# Mutating a minibinder against a Chloroflexota epimerase/dehydratase

The target is an NAD-dependent epimerase/dehydratase family protein from Chloroflexota, possibly a single domain of it. Its site combines an exposed strand edge with a largely hydrophobic helical face. Every structure and binding effect here comes from computation, not measurement.

Target sequence: MAGRVLVIGGGGFYGRYLINDLLQHTEAHITVASRKPPSDMADGKRVYTAVCDLNDLATVQKLAAGCDIVAHCAGPFHYLPLNPLKAAIQAGTHYVDISEDRAFAREAQKLAPEIQAAGMTVCSGFSVAPAMEALFAEMLRPCFDRLTAVRTFAAPDTRKHRGAAMFHTMLFGVGRPFRQPRGGDLAQVAGWAEPEWVEFPPPIGKRLTYLVLEMADLDYLPTLFGVETVEFKAGTEHVVLNRM

Starting binder, 67 residues: HLTPLEKVDAKKEDMKEAFKRLMPSVVKEIDVEVVENEDGDIVVKTKLIKKSGDELDVIIIFEYEKG

Predicted starting complex, target first:
Amino acid sequence: MAGRVLVIGGGGFYGRYLINDLLQHTEAHITVASRKPPSDMADGKRVYTAVCDLNDLATVQKLAAGCDIVAHCAGPFHYLPLNPLKAAIQAGTHYVDISEDRAFAREAQKLAPEIQAAGMTVCSGFSVAPAMEALFAEMLRPCFDRLTAVRTFAAPDTRKHRGAAMFHTMLFGVGRPFRQPRGGDLAQVAGWAEPEWVEFPPPIGKRLTYLVLEMADLDYLPTLFGVETVEFKAGTEHVVLNRM
Amino acid sequence: HLTPLEKVDAKKEDMKEAFKRLMPSVVKEIDVEVVENEDGDIVVKTKLIKKSGDELDVIIIFEYEKG
């Protein structure tokens, strides 16, 4: 029978794409939960809305208990509690999120014993760049005797509108210290530091890239693949204003 | 006897299909190019066209122990 999916932040960029995909390829019934649910999403048949404050664990738990899967698409994750994951654990549902926030991922990992005891599937940190890094590293591992480093450079297209959450996550990282693996040690770096020119394929071309985010890949790539160095930089057409 | 570059290049179509299956709600088109840089590292260049119409270019450099 049709599954029930709770989509938190479904009015945002990734949430809308997930909902459209579910509607096209499944028979799922979808509850879209946010503080201000979009008025244009409910159809009275398969898509429903619910008002939800993520700081109110009891409300999140009640919504999750009615569903088979919790999809957390709300961001920026560094501002948000772990309540959607906690609610999924309590309800025994499956859980997925798109977090790129390393602190969020670390706190979520502390719940691993409860997740294992509940027998649930949890896919945290499922975003474009970290997902691509992890997938490609796994597929390419047999091609090498030993991987020592993974260095990733991303140039997002700024010519069209992006979800506000991704933009806020990039700005949140400016000047914030974090640690990353370098040569097997943890080096302290800062957001928007260490400029590096990178040649991207046309039409993007050459971009100045920076350490812009404390990405979850910095924790999981050394653990999964034994690499000693992990680095992520993002490029933009704009000059960093506060790197001094 | 295949080099790491040749082994990786041979997997590029599988990589595109695998990522499409991983993130079907995001991916409209994905293209992958594989090259070797001056240091002998393998460089995977991915151009992603999202269903929104936005583009994201991702370059991943894989450094490895050379034989």
């Amino acid at each position: 029978m049709a599954g029930r999916v709770l989509v938190i932040g479904g009015g945002g960029f990734y949430g809308r794409y997930l909902i459209n995909d579910l509607l096209q390829h499944t028979e799922a019934h979808i509850t879209v939960a946010s503080r201000k649910p979009p008025s244009d999403m409910a159809d009275g048949k398969r898509v429903y809305t619910a008002v939800c404050d993520l700081n109110d664990l009891a409300t999140v738990q009640k919504l999750a208990a009615g569903c088979d899967i919790v999809a957390h698409c709300a961001g920026p994750f560094h501002y948000l509690p772990l309540n959607p994951l906690k609610a999924a654990i309590q309800a025994g549902t499956h859980y997925v999120d798109i977090s790129e926030d390393r602190a969020f991922a670390r706190e979520a990992q502390k719940l691993a014993p409860e997740i294992q005891a509940a027998g649930m599937t949890v896919c945290s940190g499922f975003s474009v760049a970290p997902a691509m890094e992890a997938l490609f590293a796994e597929m390419l591992r047999p091609c090498f005797d030993r991987l020592t480093a993974v260095r990733t450079f991303a140039a997002p297209d700024t010519r069209k509108h992006r979800g506000a959450a991704m933009f806020h996550t990039m700005l949140f990282g400016v000047g914030r210290p974090f640690r990353q693996p370098r040569g097997g040690d943890l080096a302290q770096v800062a957001g928007w530091a260490e400029p590096e020119w990178v040649e991207f394929p046309p039409p993007i071309g050459k971009r100045l890239t920076y350490l812009v985010l404390e990405m979850a890949d910095l924790d999981y790539l050394p653990t999964l693949f034994g690499v000693e160095t992990v680095e992520f930089k993002a490029g933009t057409e704009h000059v960093v204003l506060n790197r001094m | 006897h295949l080099t790491p570059l040749e082994k990786v290049d041979a997997k590029k179509e599988d990589m595109k299909e695998a990522f499409k299956r991983l993130m079907p709600s995001v991916v409209k088109e994905i293209d992958v190019e594989v090259v070797e840089n001056e240091d002998g590292d393998i460089v995977v260049k991915t151009k992603l066209i999202k269903k929104s119409g936005d583009e994201l270019d991702v370059i991943i450099i894989f450094e490895y122990e050379k034989g």

The binder's third strand pairs with the target backbone from R146 to D157, while its helix lies across target L135, F136, M139, L140, C143 and F144. All mutations are in the binder. Each step is made on the running best, initially the starting design, and compared with it.

## Step 1: M15F/I60L

M15F/I60L is predicted to be neutral for binding. In the helix, F15 covers target F136, M139 and L140, as methionine does. On the third strand, L60 trades target M132 for F136 and keeps E133 and T152. Both sites seem to accept another hydrophobic shape. The running best stays.

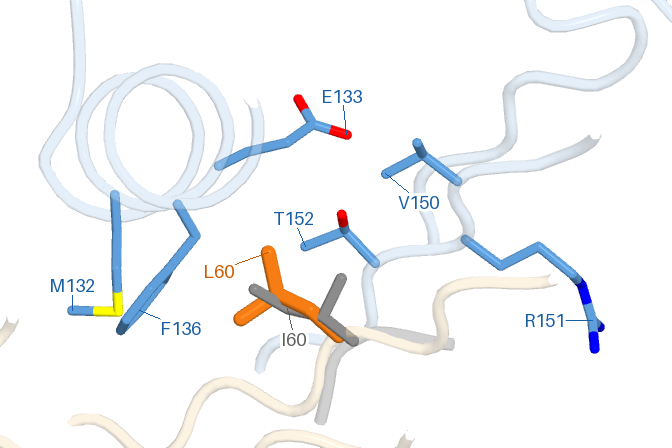
I60L near target M132, E133, F136 and T152, with the old side chain gray, the new one orange and target residues blue. Throughout, dashed lines are the polar contacts of just the one model drawn; a bond that most other predictions lack is treated as absent in the text.

## Step 2: S25R/K47L/L56V

Introduced into the binder, S25R/K47L/L56V gives a predicted affinity that is about the same. Loop residue 25 moves from target D21 to Y17. On the second strand, L47 cannot make lysine's hydrogen bond to the target P202 backbone. The shorter V56 loses target V128 and only grazes P156, though binder L48 now reaches V128, perhaps compensating. Nothing is carried forward.

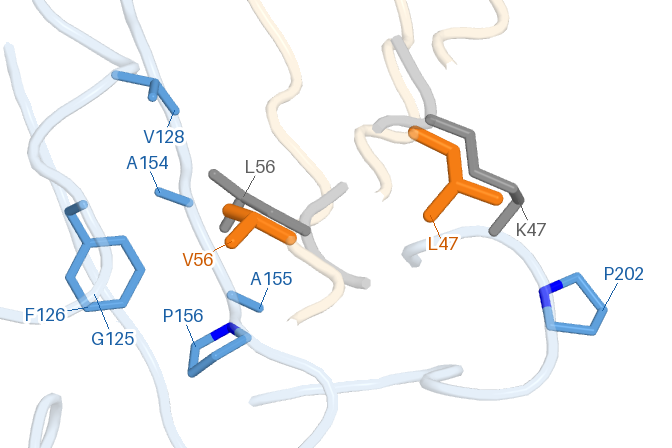
L56V and K47L beside target V128, P156 and P202.

## Step 3: K11R/V44W/I61V

Looking at K11R/V44W/I61V, the computed binding verdict is neutral. Helix residue R11 keeps target L140 and C143 and adds a hydrogen bond to the M139 backbone. W44, on the second strand, extends from target F136 to L140. V61 preserves the pairing with target R151 and contact with F153. Losses elsewhere may offset the additions, and the running best stands.

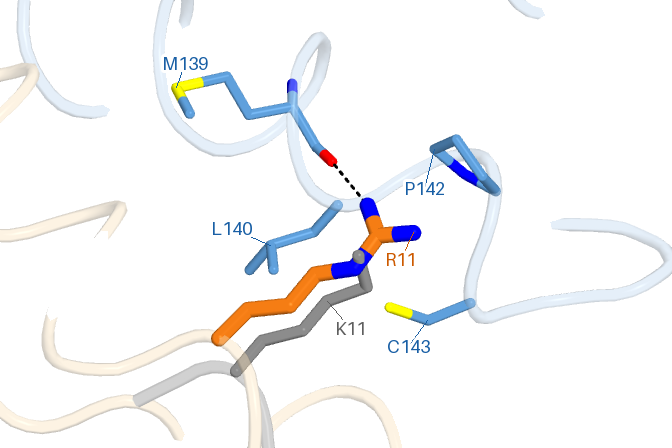
K11R beside target M139, L140 and C143.

## Step 4: I42R/I59M/Y64F

Next is I42R/I59M/Y64F. Predicted outcome: a large loss of affinity. On the second strand, R42 still meets target F144, but brings a charge to a hydrophobic patch, a plausible cost. M59 keeps its backbone bond to target F153 while losing side-chain contact with it. F64 adds target L140 and R146 to F144 and L147. No mutation is isolated, and the set is dropped.

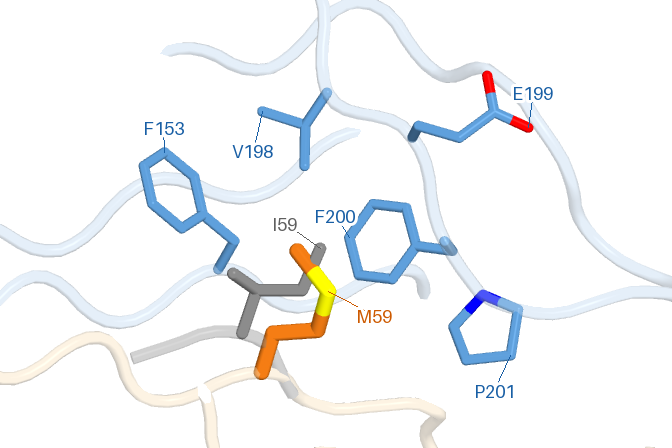
I59M near target F153 and F200.

## Step 5: D14V/A18N/E55Y

Once D14V/A18N/E55Y is introduced, the modelled interaction persists essentially unaltered. In the helix, V14 settles against target M139, which aspartate only brushes, while polar N18 loses L135. Y55 gives up a salt bridge to target R159 but keeps its backbone pairing with D157, suggesting that the bridge is dispensable. The running best is unchanged.

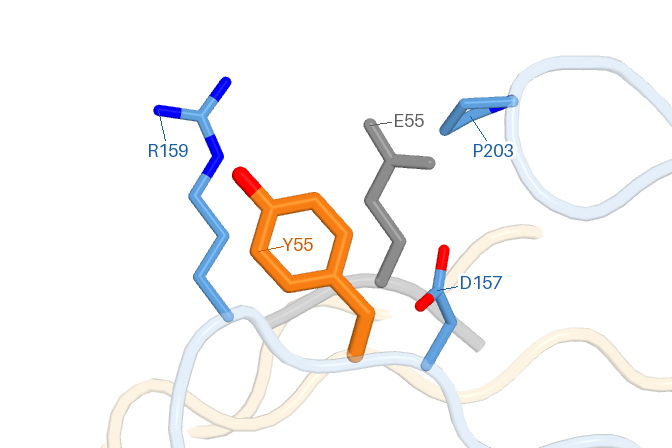
E55Y beside target D157 and R159.

## Step 6: M15R/V32P

M15R/V32P is predicted to be unfavorable for binding. R15 keeps target F136 and M139 but loses L140. P32 makes fuller contact with target F136 than valine does, yet removes a backbone NH from the first strand. Since phenylalanine is tolerated at 15, charge on this greasy face is a likely problem, although proline may share the blame. Both are discarded.

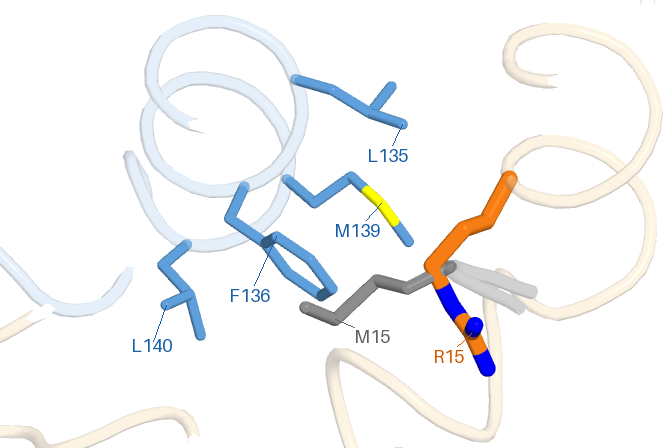
M15R among target F136, M139 and L140.

## Step 7: P4I/S52D

Introduced into the binder, P4I/S52D gives an improved predicted affinity. Near the start of the helix, I4 rests on target F144, as proline does. In the loop, D52 loses serine's contacts with target F13 and Y17, including a backbone hydrogen bond, and finds no stable partner. The contacts do not explain the gain. This design becomes the running best.

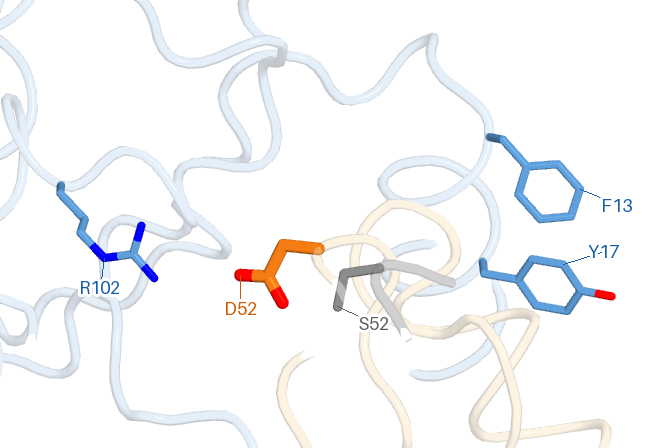
S52D near target F13, Y17 and R102.

## Step 8: S25F/I59L

Looking at S25F/I59L, the predicted binding verdict is neutral. F25 reaches target D21, whereas serine now has no lasting contact, but an aromatic ring probably gains little from a carboxylate. L59 reproduces isoleucine's backbone bond to target F153 and its contact with F200. Neither is kept.

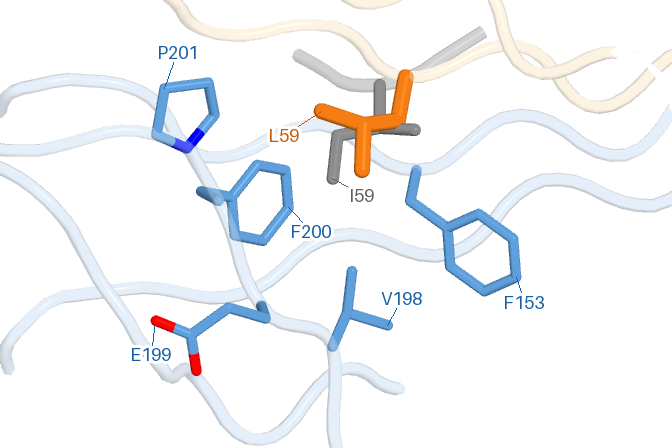
I59L beside target F153 and F200.

## Step 9: E55N/L56N

Next is E55N/L56N. Predicted outcome: a large loss of affinity. The binder shifts on the target. N55 loses the backbone pairing with target D157 and lies against F13. N56 leaves target V128 and P156 to hydrogen-bond with the H161 backbone. Earlier Y55 and V56 variants are tolerated, so losing hydrophobic character at 56, or placing two weak strand formers together, may unseat this end. The pair is rejected.

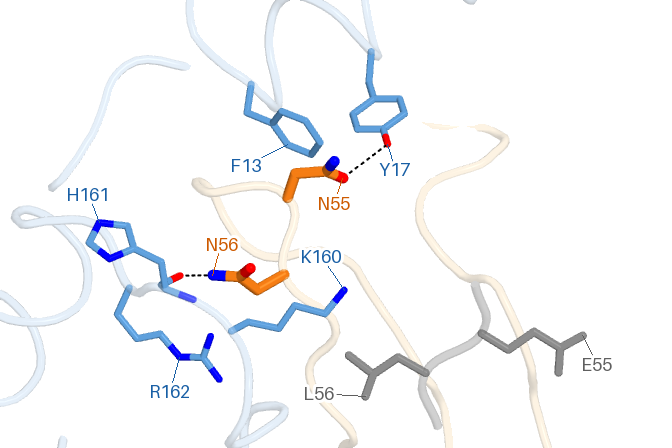
L56N and E55N near target F13, H161 and R162, with the old binder laid onto the new pose.

## Step 10: R21Q/I60L/Y64W

Once R21Q/I60L/Y64W is introduced, the computed interaction stays much as it was. Helix residue Q21 loses arginine's contact with target Y17. L60 matches isoleucine against target M132 and E133, and W64 retains F144 but not L147. The lost contacts appear to matter little. The running best stays.

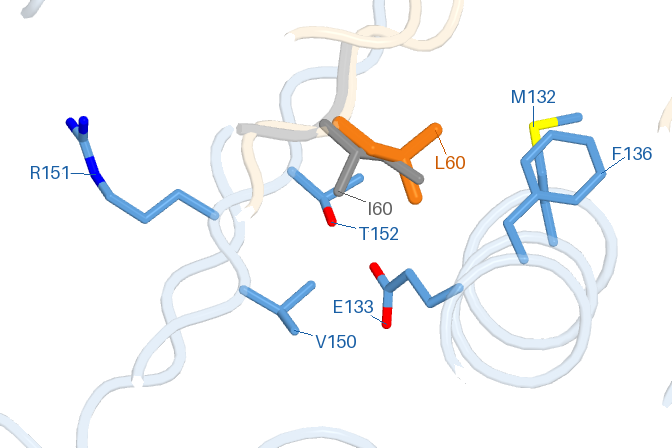
I60L beside target M132, E133 and F136.

## Step 11: I59L/Y64M

I59L/Y64M is predicted to be neutral for binding. L59 again keeps target F153 and F200 as partners. M64 holds target F144 and loses L147, while binder V8 and F62 regain F144. Position 64 apparently does not need an aromatic ring. Neither mutation is retained.

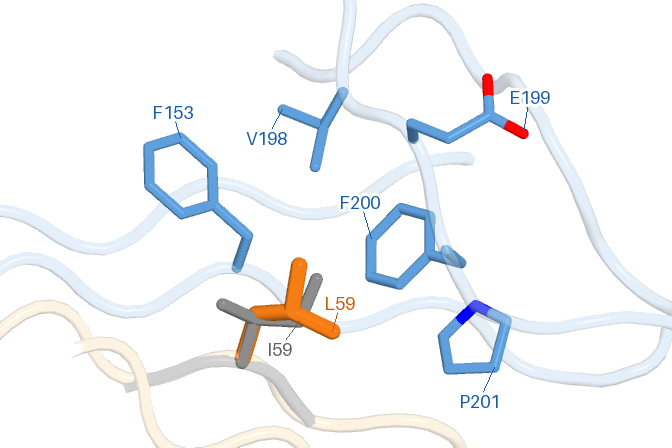
I59L near target F153, V198 and F200.

## Step 12: K47Y/D57F/E63L

Introduced into the binder, K47Y/D57F/E63L gives a predicted affinity that is severely compromised. Y47 exchanges the hydrogen bond to target P202 for contact with P201. F57 adds target P201 and P203 to F200 and I204. L63 keeps its backbone bonds but loses the salt bridge to target R151. Two new rings may crowd the proline-rich loop, and helix contacts with target L135 and L140 slip, but the cause is unresolved. The set is dropped.

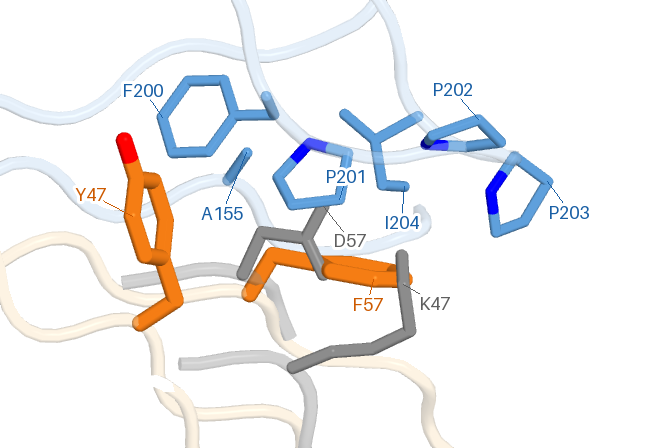
D57F and K47Y along target F200, P201, P202 and P203.

## Step 13: L56M/V58M

Looking at L56M/V58M, the modelled binding verdict is neutral. M56 only skims target V128 and P156, where leucine sits snugly. M58 keeps target A129 and M132 and adds A154. Both third-strand residues stay hydrophobic, which may be enough. The running best stands.

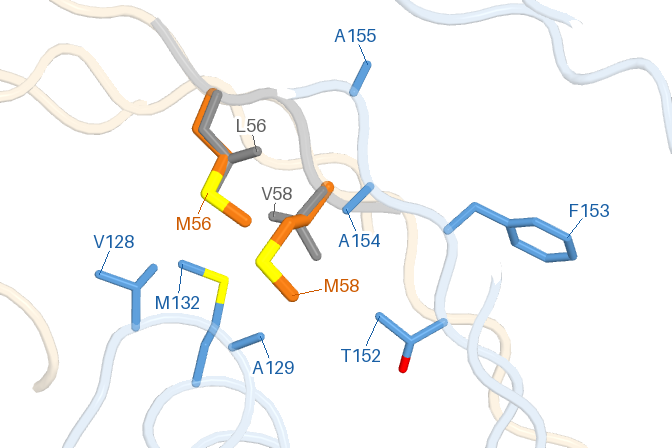
V58M and L56M near target V128, A129, M132 and A154.

## Step 14: D57N/E63K/E65Q

Next is D57N/E63K/E65Q. Predicted outcome: no appreciable change in affinity. N57 keeps target A155 and F200 but loses I204. K63 forfeits the salt bridge to target R151, and Q65, just past the strand, replaces the one to R146 with a hydrogen bond. The backbone pairing survives at all these positions and seems to matter more than their charges. Nothing is carried forward.

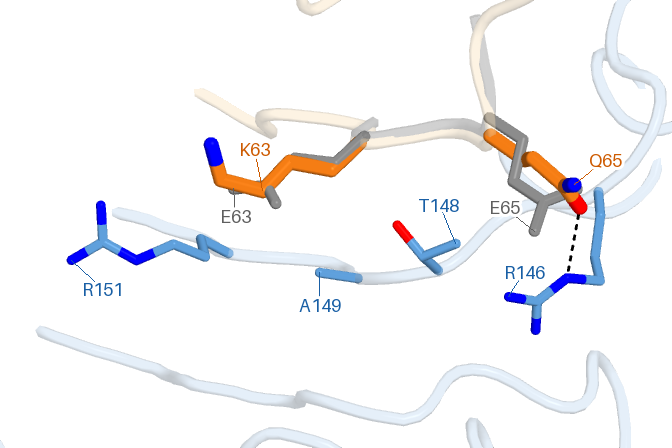
E63K and E65Q beside target R146, T148, A149 and R151.

## Step 15: K50E/D54M/E63Q

Once K50E/D54M/E63Q is introduced, the predicted interaction strengthens. On the second strand, E50 forms a salt bridge with target R162, where lysine has no stable partner, and binder D52 now bridges to R162 too. M54 nestles against target P156, R162 and M166, replacing an aspartate that hovers near D157 and K160. Q63 keeps its backbone bonds without the R151 bridge. The new contacts around R162 plausibly explain the gain, though no mutation is isolated. The set is kept.

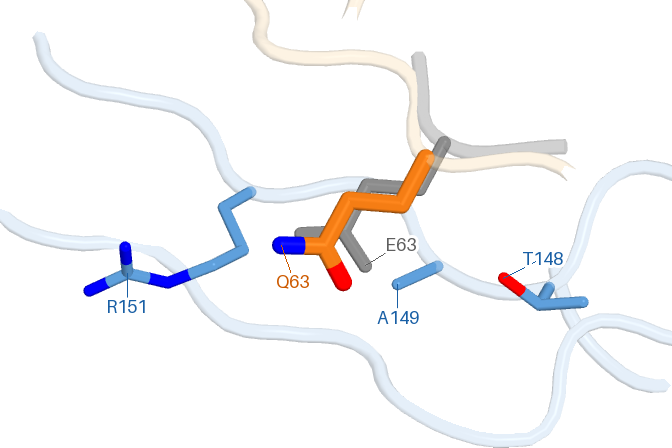
E63Q beside target T148, A149 and R151.

## What this target wants

The overall best carries P4I/K50E/S52D/D54M/E63Q. It has a confidently modelled interface and is predicted to bind better than the starting design.

Final binder: HLTILEKVDAKKEDMKEAFKRLMPSVVKEIDVEVVENEDGDIVVKTKLIEKDGMELDVIIIFQYEKG

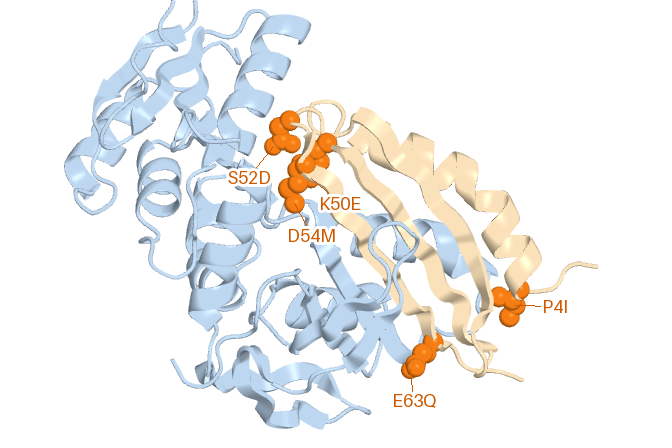
The final complex, with the target pale blue, the binder pale orange and side chains that differ from the start as orange spheres.

The predictions favor continuous backbone pairing from binder 55, 57, 59, 61, 63 and 65 to the target's strand edge. They favor hydrophobic side chains at binder 56, 58, 60, 62 and 64, covering the target from V128 and M132 to F144 and L147. Binder M15 and F19 cover the same helical face, as do I4 and I42 at target F144. Nonpolar substitutions are often tolerated, but extra contacts alone do not ensure a gain.

Near target R162, the predictions favor acids at binder 50 and 52 together with methionine at 54. Salt bridges from binder 55, 63 and 65 appear optional. They disfavor the combinations that put arginine at binder 15 or 42, proline at 32, asparagines at both 55 and 56, or aromatic rings at both 47 and 57.